Q: The target is a MoaD/ThiS family protein from Arcanobacterium, a family of small sulfur carriers with a flexible Gly-Gly tail. What chemical problem does its binding site pose? These are the two starting sequences.
Target sequence: MNIKIRYFASAAAAAGITEDTYALAENSTIATLIDAITTKHASLPNGSDLVRILGFSSFLLDGRHASSETIIPAGSVSIDVLPPFAGG
Starting binder sequence: SEEERLRNRGKDLVDWLRENYEGIKANPEAFEFEGTRSDAMIALDALAEALPDAAKQIKKFIKRVDKAKDLDDLLDVLAEALDFLEDFLANN

A model of the two together, with the target as the first chain:
Amino acid sequence: MNIKIRYFASAAAAAGITEDTYALAENSTIATLIDAITTKHASLPNGSDLVRILGFSSFLLDGRHASSETIIPAGSVSIDVLPPFAGG
Amino acid sequence: SEEERLRNRGKDLVDWLRENYEGIKANPEAFEFEGTRSDAMIALDALAEALPDAAKQIKKFIKRVDKAKDLDDLLDVLAEALDFLEDFLANN
């Protein structure tokens, strides 16, 4: 399944991009997605910052709040990553 | 529907902006001005994309955020922007 990610605020700065796409197995969770992001960014600039920011970010799955245990539905899926503002 | 999905995303972004605004207002000493203004600009850009019918008014708020001179100015602009956005969502 193909998952579109949109990074906002400090997450976009740490990722170095505002959008990306991940291919994951069916029945993957937000936690699985975070692991995939962590793996891709392990050798990229600011990857450890991105992983840290993901840990306190809100995730929106097609506009609805999701937790790390939320199973990502099959089909066209969009996930927004919304960290708190940098000072908080 | 796709249109309904975008509107729900807009609402969640407005709620997210409101929570950040209240957090800054409650403890402004914890926030660096220029970084906070940059975060606010990014949030408003995302809202303009999510709520195209409100995009022109949101872009006017973006210009005011860009011209804000300090955190108090920024909070004043954000308060007005949030009032508009919340009213927009309630009536659309």

A: The site is mixed. Target residues Phe8, Leu60 and Leu82 form a greasy strand surface, with the charged pair Arg6 and Asp80 beside it. Next to that runs the tail: Pro83, Pro84, Phe85, Ala86, Gly87, Gly88. Phe85 offers a large aromatic face, but the tail also exposes backbone polar groups that lose water when covered. A binder has to satisfy both. The 92-residue starting binder does it with two helices and the loop between them. All structures and outcomes discussed here come from computation; nothing has been measured. Each candidate is compared with the parent sequence, meaning the best design so far.

Q: Is Asn20Ile/Ile24Leu/Glu49Asp, with two changes in helix 1 and one in helix 2, expected to increase the affinity of the binder for the target?

A: No; a decrease is expected. In the parent sequence, binder Asn20 packs against target Phe85 and its side chain hydrogen-bonds to that residue's backbone. Ile24 also lies on Phe85, and Glu49 forms a salt bridge with target Arg6. For the candidate, the model can't place the complex with confidence, so no new contacts can be read. Three changes arrive together, so none can be singled out. The parent sequence stays.

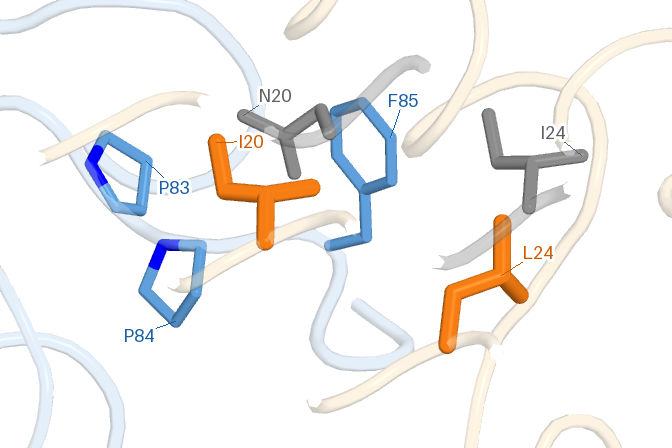
Asn20Ile and Ile24Leu near target Pro83, Pro84 and Phe85, with the old side chains gray, the new ones orange and the target residues blue. Each close-up shows one of several predicted models, with close polar atoms joined by dashes; some don't hold up in repeat predictions, and the text doesn't count them.

Q: I only have budget for variants that improve binding. Does Leu17Gln, in helix 1, qualify?

A: It doesn't; predicted binding goes down. Leu17 rests on target Phe85, and with Gln the predicted pose is no longer reliable. A likely reason is polarity: an amide is a poorer partner for an aromatic ring than a greasy side chain. The parent sequence is unchanged.

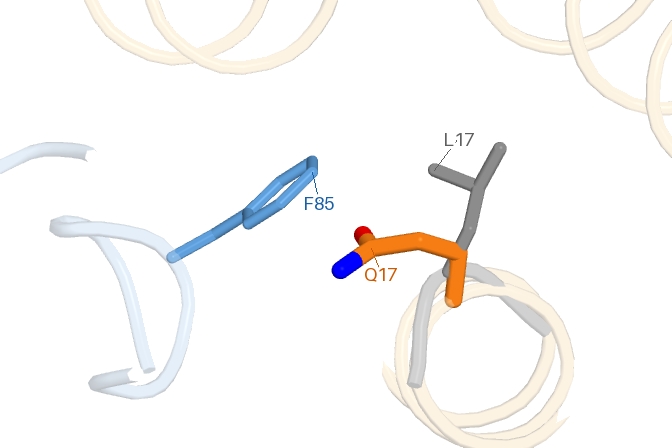
Leu17Gln beside target Phe85, with the variant laid onto the earlier design's pose.

Q: Would Asn20Ile on its own make the binder better?

A: Probably not; it looks worse in the predictions. Asn20 both touches target Phe85 and hydrogen-bonds to its backbone. Ile has a nonpolar side chain that cannot make that bond, which may be why the model loses a trustworthy pose. The substitution is dropped.

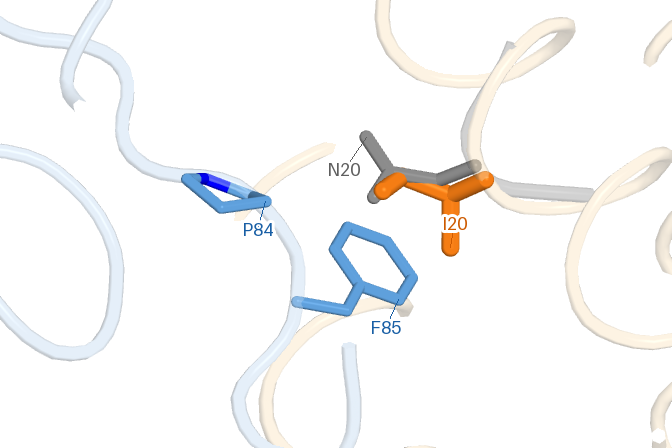
Asn20Ile beside target Pro84 and Phe85, with the variant laid onto the earlier design's pose.

Q: Back at position 17, is Leu17Phe expected to increase the affinity?

A: No; no change is expected. Phe17 packs against target Phe85 just as Leu17 does. Both side chains are nonpolar, so one plausibly stands in for the other. With no predicted gain, Leu17 remains in the parent sequence.

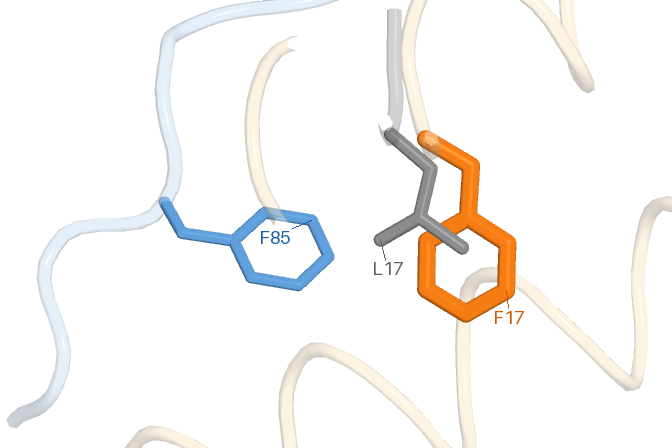
Leu17Phe beside target Phe85.

Q: Does Arg5Asn/Arg9Lys/Asp39Asn qualify as an improvement? The first two sit in helix 1, the third in helix 2.

A: It doesn't; predicted binding goes down. Arg5 only grazes target Asp62. Arg9 does more, lying along target Arg6 despite the like charge and forming a salt bridge with target Asp80. Asp39 packs on Phe85, and its side chain hydrogen-bonds to the backbone of Ala86. The candidate's complex isn't modelled confidently, and the loss can't be assigned to any one of the three. None is kept.

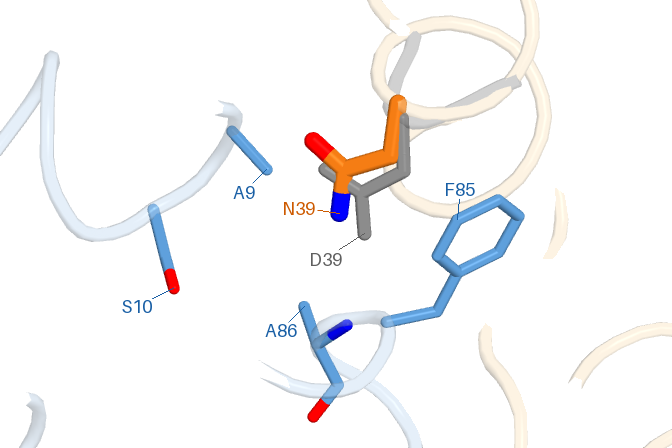
Asp39Asn, one of three substitutions in this candidate, near target Ala9, Ser10, Phe85 and Ala86, laid onto the earlier design's pose.

Q: Would Asp39Val alone make the binder better?

A: Probably not; it looks worse by prediction. Val is nonpolar and cannot replace the hydrogen bond from Asp39 to the backbone of target Ala86. That may explain why no dependable pose emerges. Asp39 stays.

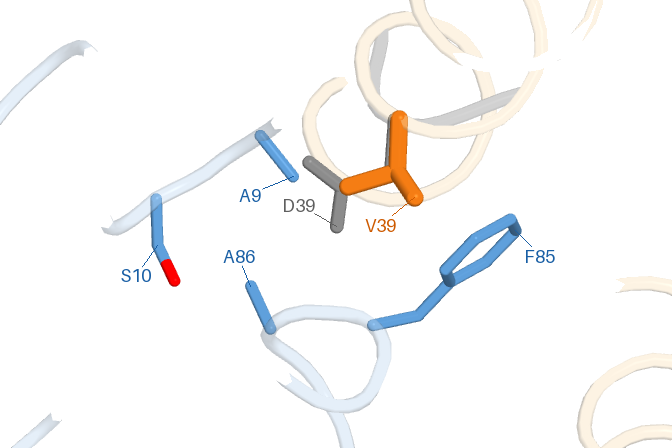
Asp39Val near target Ala9, Ser10, Phe85 and Ala86, laid onto the earlier design's pose.

Q: Leu is larger than Val and could cover more of Phe85. Is Asp39Leu expected to increase the affinity?

A: No; a decrease is expected. Again the model gives no placement worth trusting. Leu has the same shortcoming as Val, since it cannot hydrogen-bond to the tail, and its extra size doesn't appear to compensate. The parent sequence keeps Asp39.

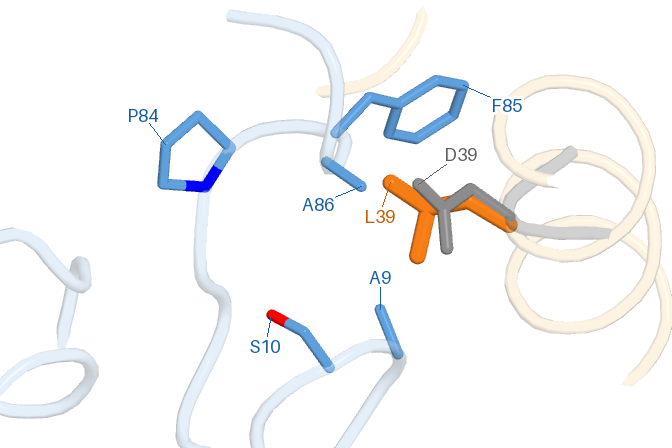
Asp39Leu near target Ala9, Ser10, Pro84, Phe85 and Ala86, laid onto the earlier design's pose.

Q: Does Leu13Ala, in helix 1, earn a place in the budget?

A: It doesn't; predicted binding goes down. Leu13 packs on target Leu82, and confidence in the pose disappears with Ala. The smaller side chain probably leaves part of that greasy surface uncovered. Leu13 is retained.

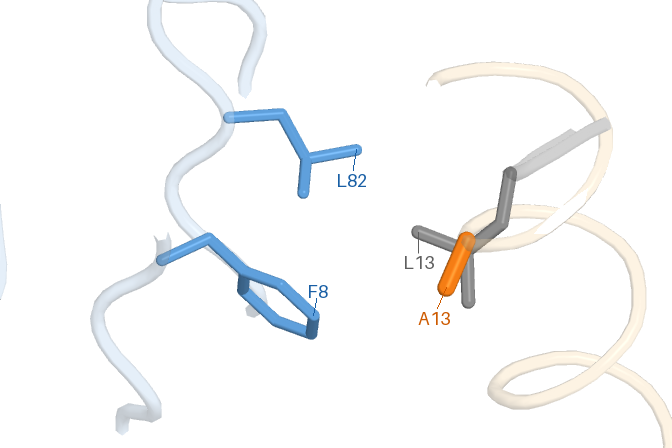
Leu13Ala near target Phe8 and Leu82.

Q: Would Phe31Ile, in the loop between the helices, make the binder better?

A: Probably not; it looks unchanged in the predictions. Phe31 packs on target Gly87, while Ile31 makes only slight contact there. Binder Ile24 also loses Phe85, and Ile42 loses target Ala9. Those losses would suggest a weaker binder, so the contacts don't explain the level result. Phe31 stays in the parent sequence.

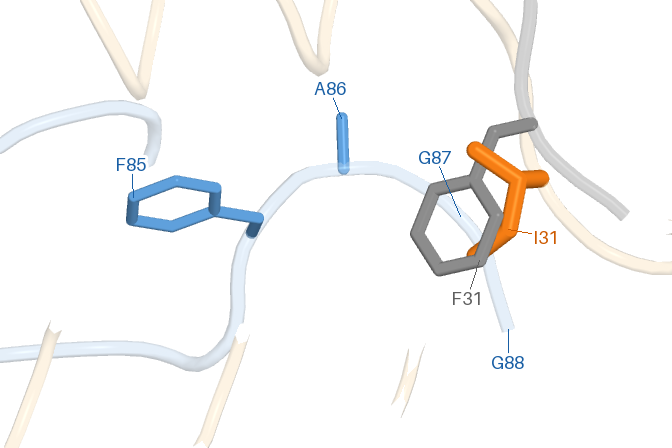
Phe31Ile near target Phe85, Ala86, Gly87 and Gly88.

Q: Is Ala40Asn, in helix 2, expected to increase the affinity?

A: No; a decrease is expected. Ala40 makes only light contact with target Phe85, yet the Asn version has no confident pose. Asn is larger and more polar, and either property could be unwelcome beside that ring. Ala40 remains.

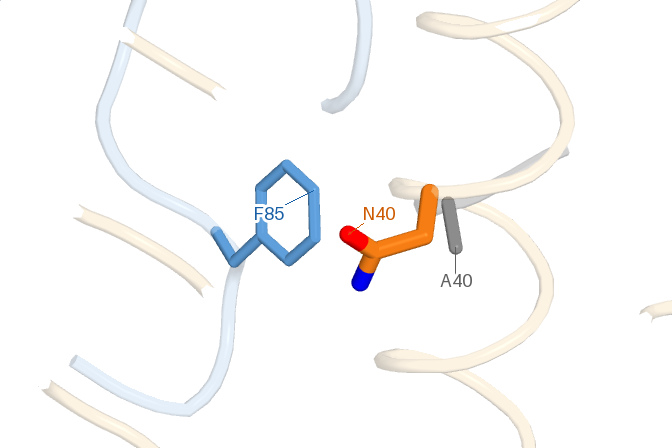
Ala40Asn beside target Phe85, laid onto the earlier design's pose.

Q: Does Asp12Gly/Trp16Tyr/Phe31Tyr qualify? Positions 12 and 16 are in helix 1, and 31 is in the loop.

A: It qualifies; predicted binding goes up, and by a large margin. Asp12 packs on target Leu60, whereas Gly12 just brushes Leu60 and Gly63. Trp16 touches Leu82, Pro83 and Phe85; Tyr16 touches Phe8, Leu82 and Phe85, and keeps the side-chain hydrogen bond to the backbone of Pro83. Tyr31 still meets Gly87 and adds Phe85. Elsewhere, binder Glu4 gains a salt bridge with target Arg64, and Asn8 packs on Gly63 and Arg64, while Ile24 loses Phe85 and Ile42 loses Ala9. The three substitutions aren't tested separately, so the gain belongs to the set. All three enter the parent sequence.

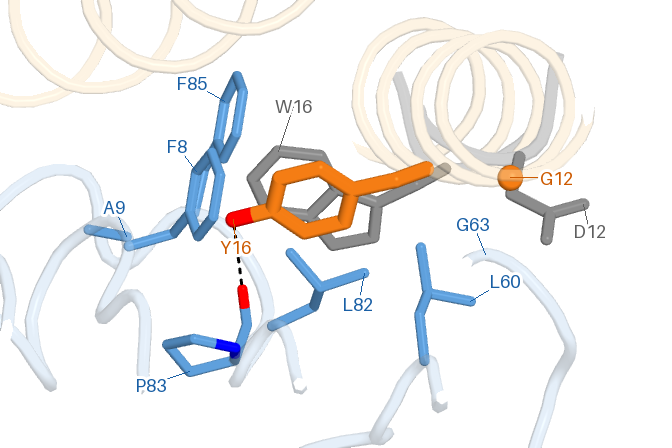
Asp12Gly and Trp16Tyr near target Phe8, Ala9, Leu60, Gly63, Leu82, Pro83 and Phe85.

Q: With Gly12, Tyr16 and Tyr31 in the parent sequence, would Ala43Phe in helix 2 make the binder better?

A: Probably not; it looks worse in the model. Ala43 lightly touches target Phe8 and Phe85, while Phe43 packs on both and on Leu82. Tyr16 gains Ser58 and a side-chain hydrogen bond to the backbone of Leu82, and Ile42 gains Ala9. But Tyr16 and Ala40 lose Phe85, and Asp39 loses Ala9. The bulky ring may be displacing neighbors that already work. Ala43 stays.

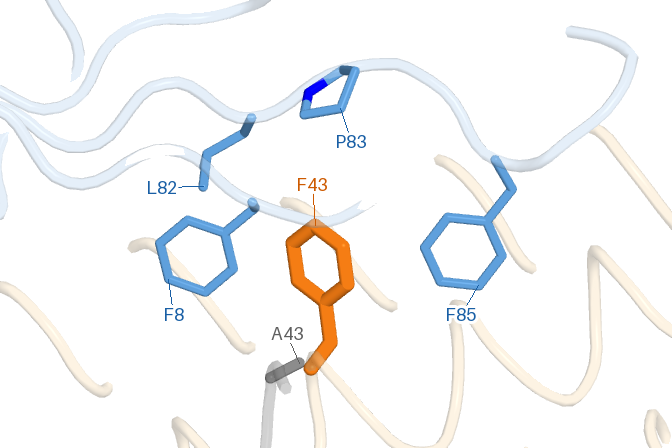
Ala43Phe near target Phe8, Leu82, Pro83 and Phe85.

Q: Is Asn20Gln expected to increase the affinity?

A: Yes, an increase is expected. Asn20 now packs on target Pro84 and Phe85 and hydrogen-bonds to the backbone of Phe85. Gln20 does all of the same, so the contacts don't show where the gain comes from. They do fit the idea that an amide suits this spot. Gln20 joins the parent sequence.

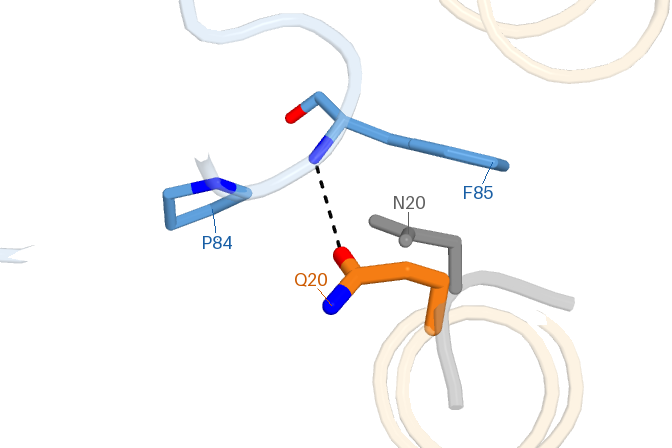
Asn20Gln near target Pro84 and Phe85.

Q: Does Glu32Leu/Asp39Leu/Ala43Gln qualify, with one change in the loop and two in helix 2?

A: It doesn't; predicted binding goes down sharply. Glu32 lightly touches target Ala86, and Leu32 has no steady contact. Leu39 still packs on Ala9 and Phe85, but the hydrogen bond to the backbone of Ala86 is gone. Gln43 packs on Phe85, and Tyr31 gains Ala86. Farther away, Asn8 loses Gly63, Leu13 loses Phe8, and Asp15 loses a hydrogen bond to target His65. The drop can't be divided among the three, though Asp39Leu alone also looks unfavorable in the starting binder. None is carried forward.

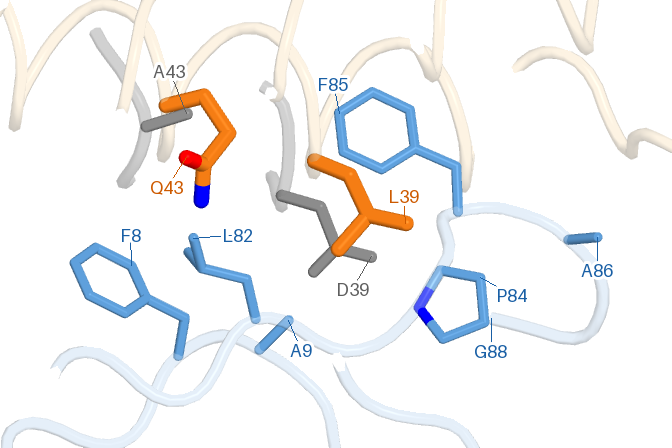
Asp39Leu and Ala43Gln near target Phe8, Ala9, Leu82, Pro84, Phe85, Ala86 and Gly88.

Q: Would Thr36Ala, at helix 2, make the binder better?

A: Probably, yes, according to the predictions. Thr36 barely reaches target Phe85 and Ala86, while Ala36 packs on Phe85. Removing a polar hydroxyl beside an aromatic ring plausibly helps. Ala36 is carried forward.

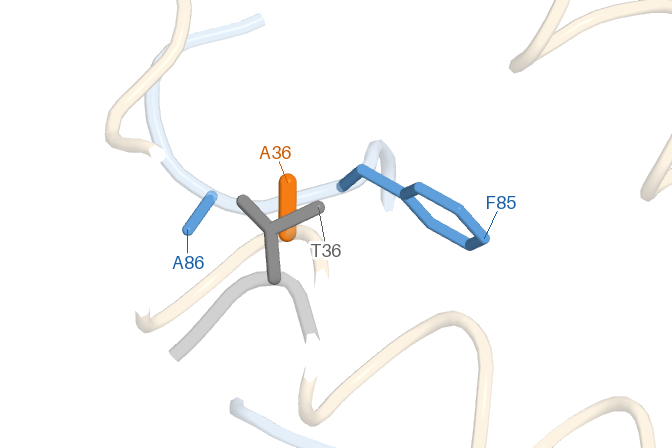
Thr36Ala near target Phe85 and Ala86.

Q: Is Gln20Arg expected to increase the affinity?

A: No; a large decrease is expected. Arg20 still packs on target Phe85 but loses Pro84 and the hydrogen bond to the backbone of Phe85. Binder Leu17 and Ala36 also lose Phe85, although Arg9 gains packing on Asp80. A longer, charged side chain seems a poor substitute for the neutral amide. Gln20 stays.

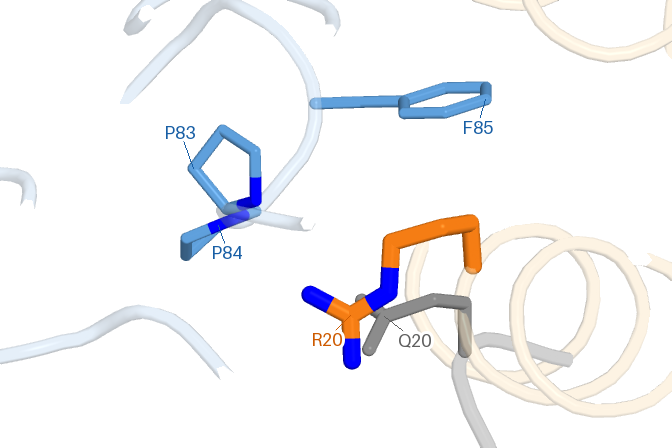
Gln20Arg near target Pro83, Pro84 and Phe85.

Q: Which sequence is the overall best?

A: The parent sequence carrying Asp12Gly, Trp16Tyr, Asn20Gln, Phe31Tyr and Thr36Ala. It is predicted to be far better than the starting binder, and its modelled interface is confident.
Final binder sequence: SEEERLRNRGKGLVDYLREQYEGIKANPEAYEFEGARSDAMIALDALAEALPDAAKQIKKFIKRVDKAKDLDDLLDVLAEALDFLEDFLANN

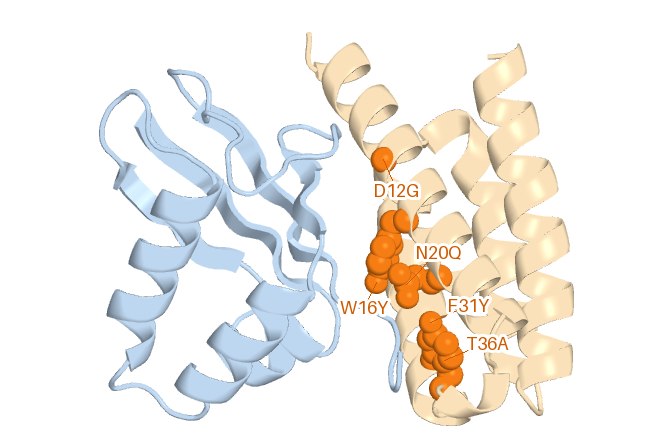
The whole final complex, with the target pale blue, the binder pale orange and the side chains that differ from the start shown as orange spheres.

Q: So what does this target want from a binder?

A: The predictions favor surrounding target Phe85 with nonpolar side chains while still bonding to the tail's backbone. Position 17 needs a greasy residue: Leu and Phe look equal, and Gln looks worse. Position 13 favors Leu over Ala, to cover Phe8, Leu60 and Leu82. Small Ala suits positions 36 and 40 against Phe85. Ala also looks best at 43, where Phe is unfavorable alone and Gln appears only in a losing set.

Two positions need polar side chains that reach backbone. At 20, a neutral amide is favored, Gln over Asn, while Ile and Arg both look worse. At 39, Asp is favored; Val and Leu look worse, and Asn is tested only alongside other changes. Tyr at 16 and 31 and Gly at 12 belong to a strongly favored set, but their separate shares are unknown. Arg9 bridges to target Asp80 and is worth keeping, though Lys there is tested only in combination.

The things to avoid are trading a backbone hydrogen bond for more grease, placing a charge at position 20, and crowding Phe85 with bulk where a small residue already fits.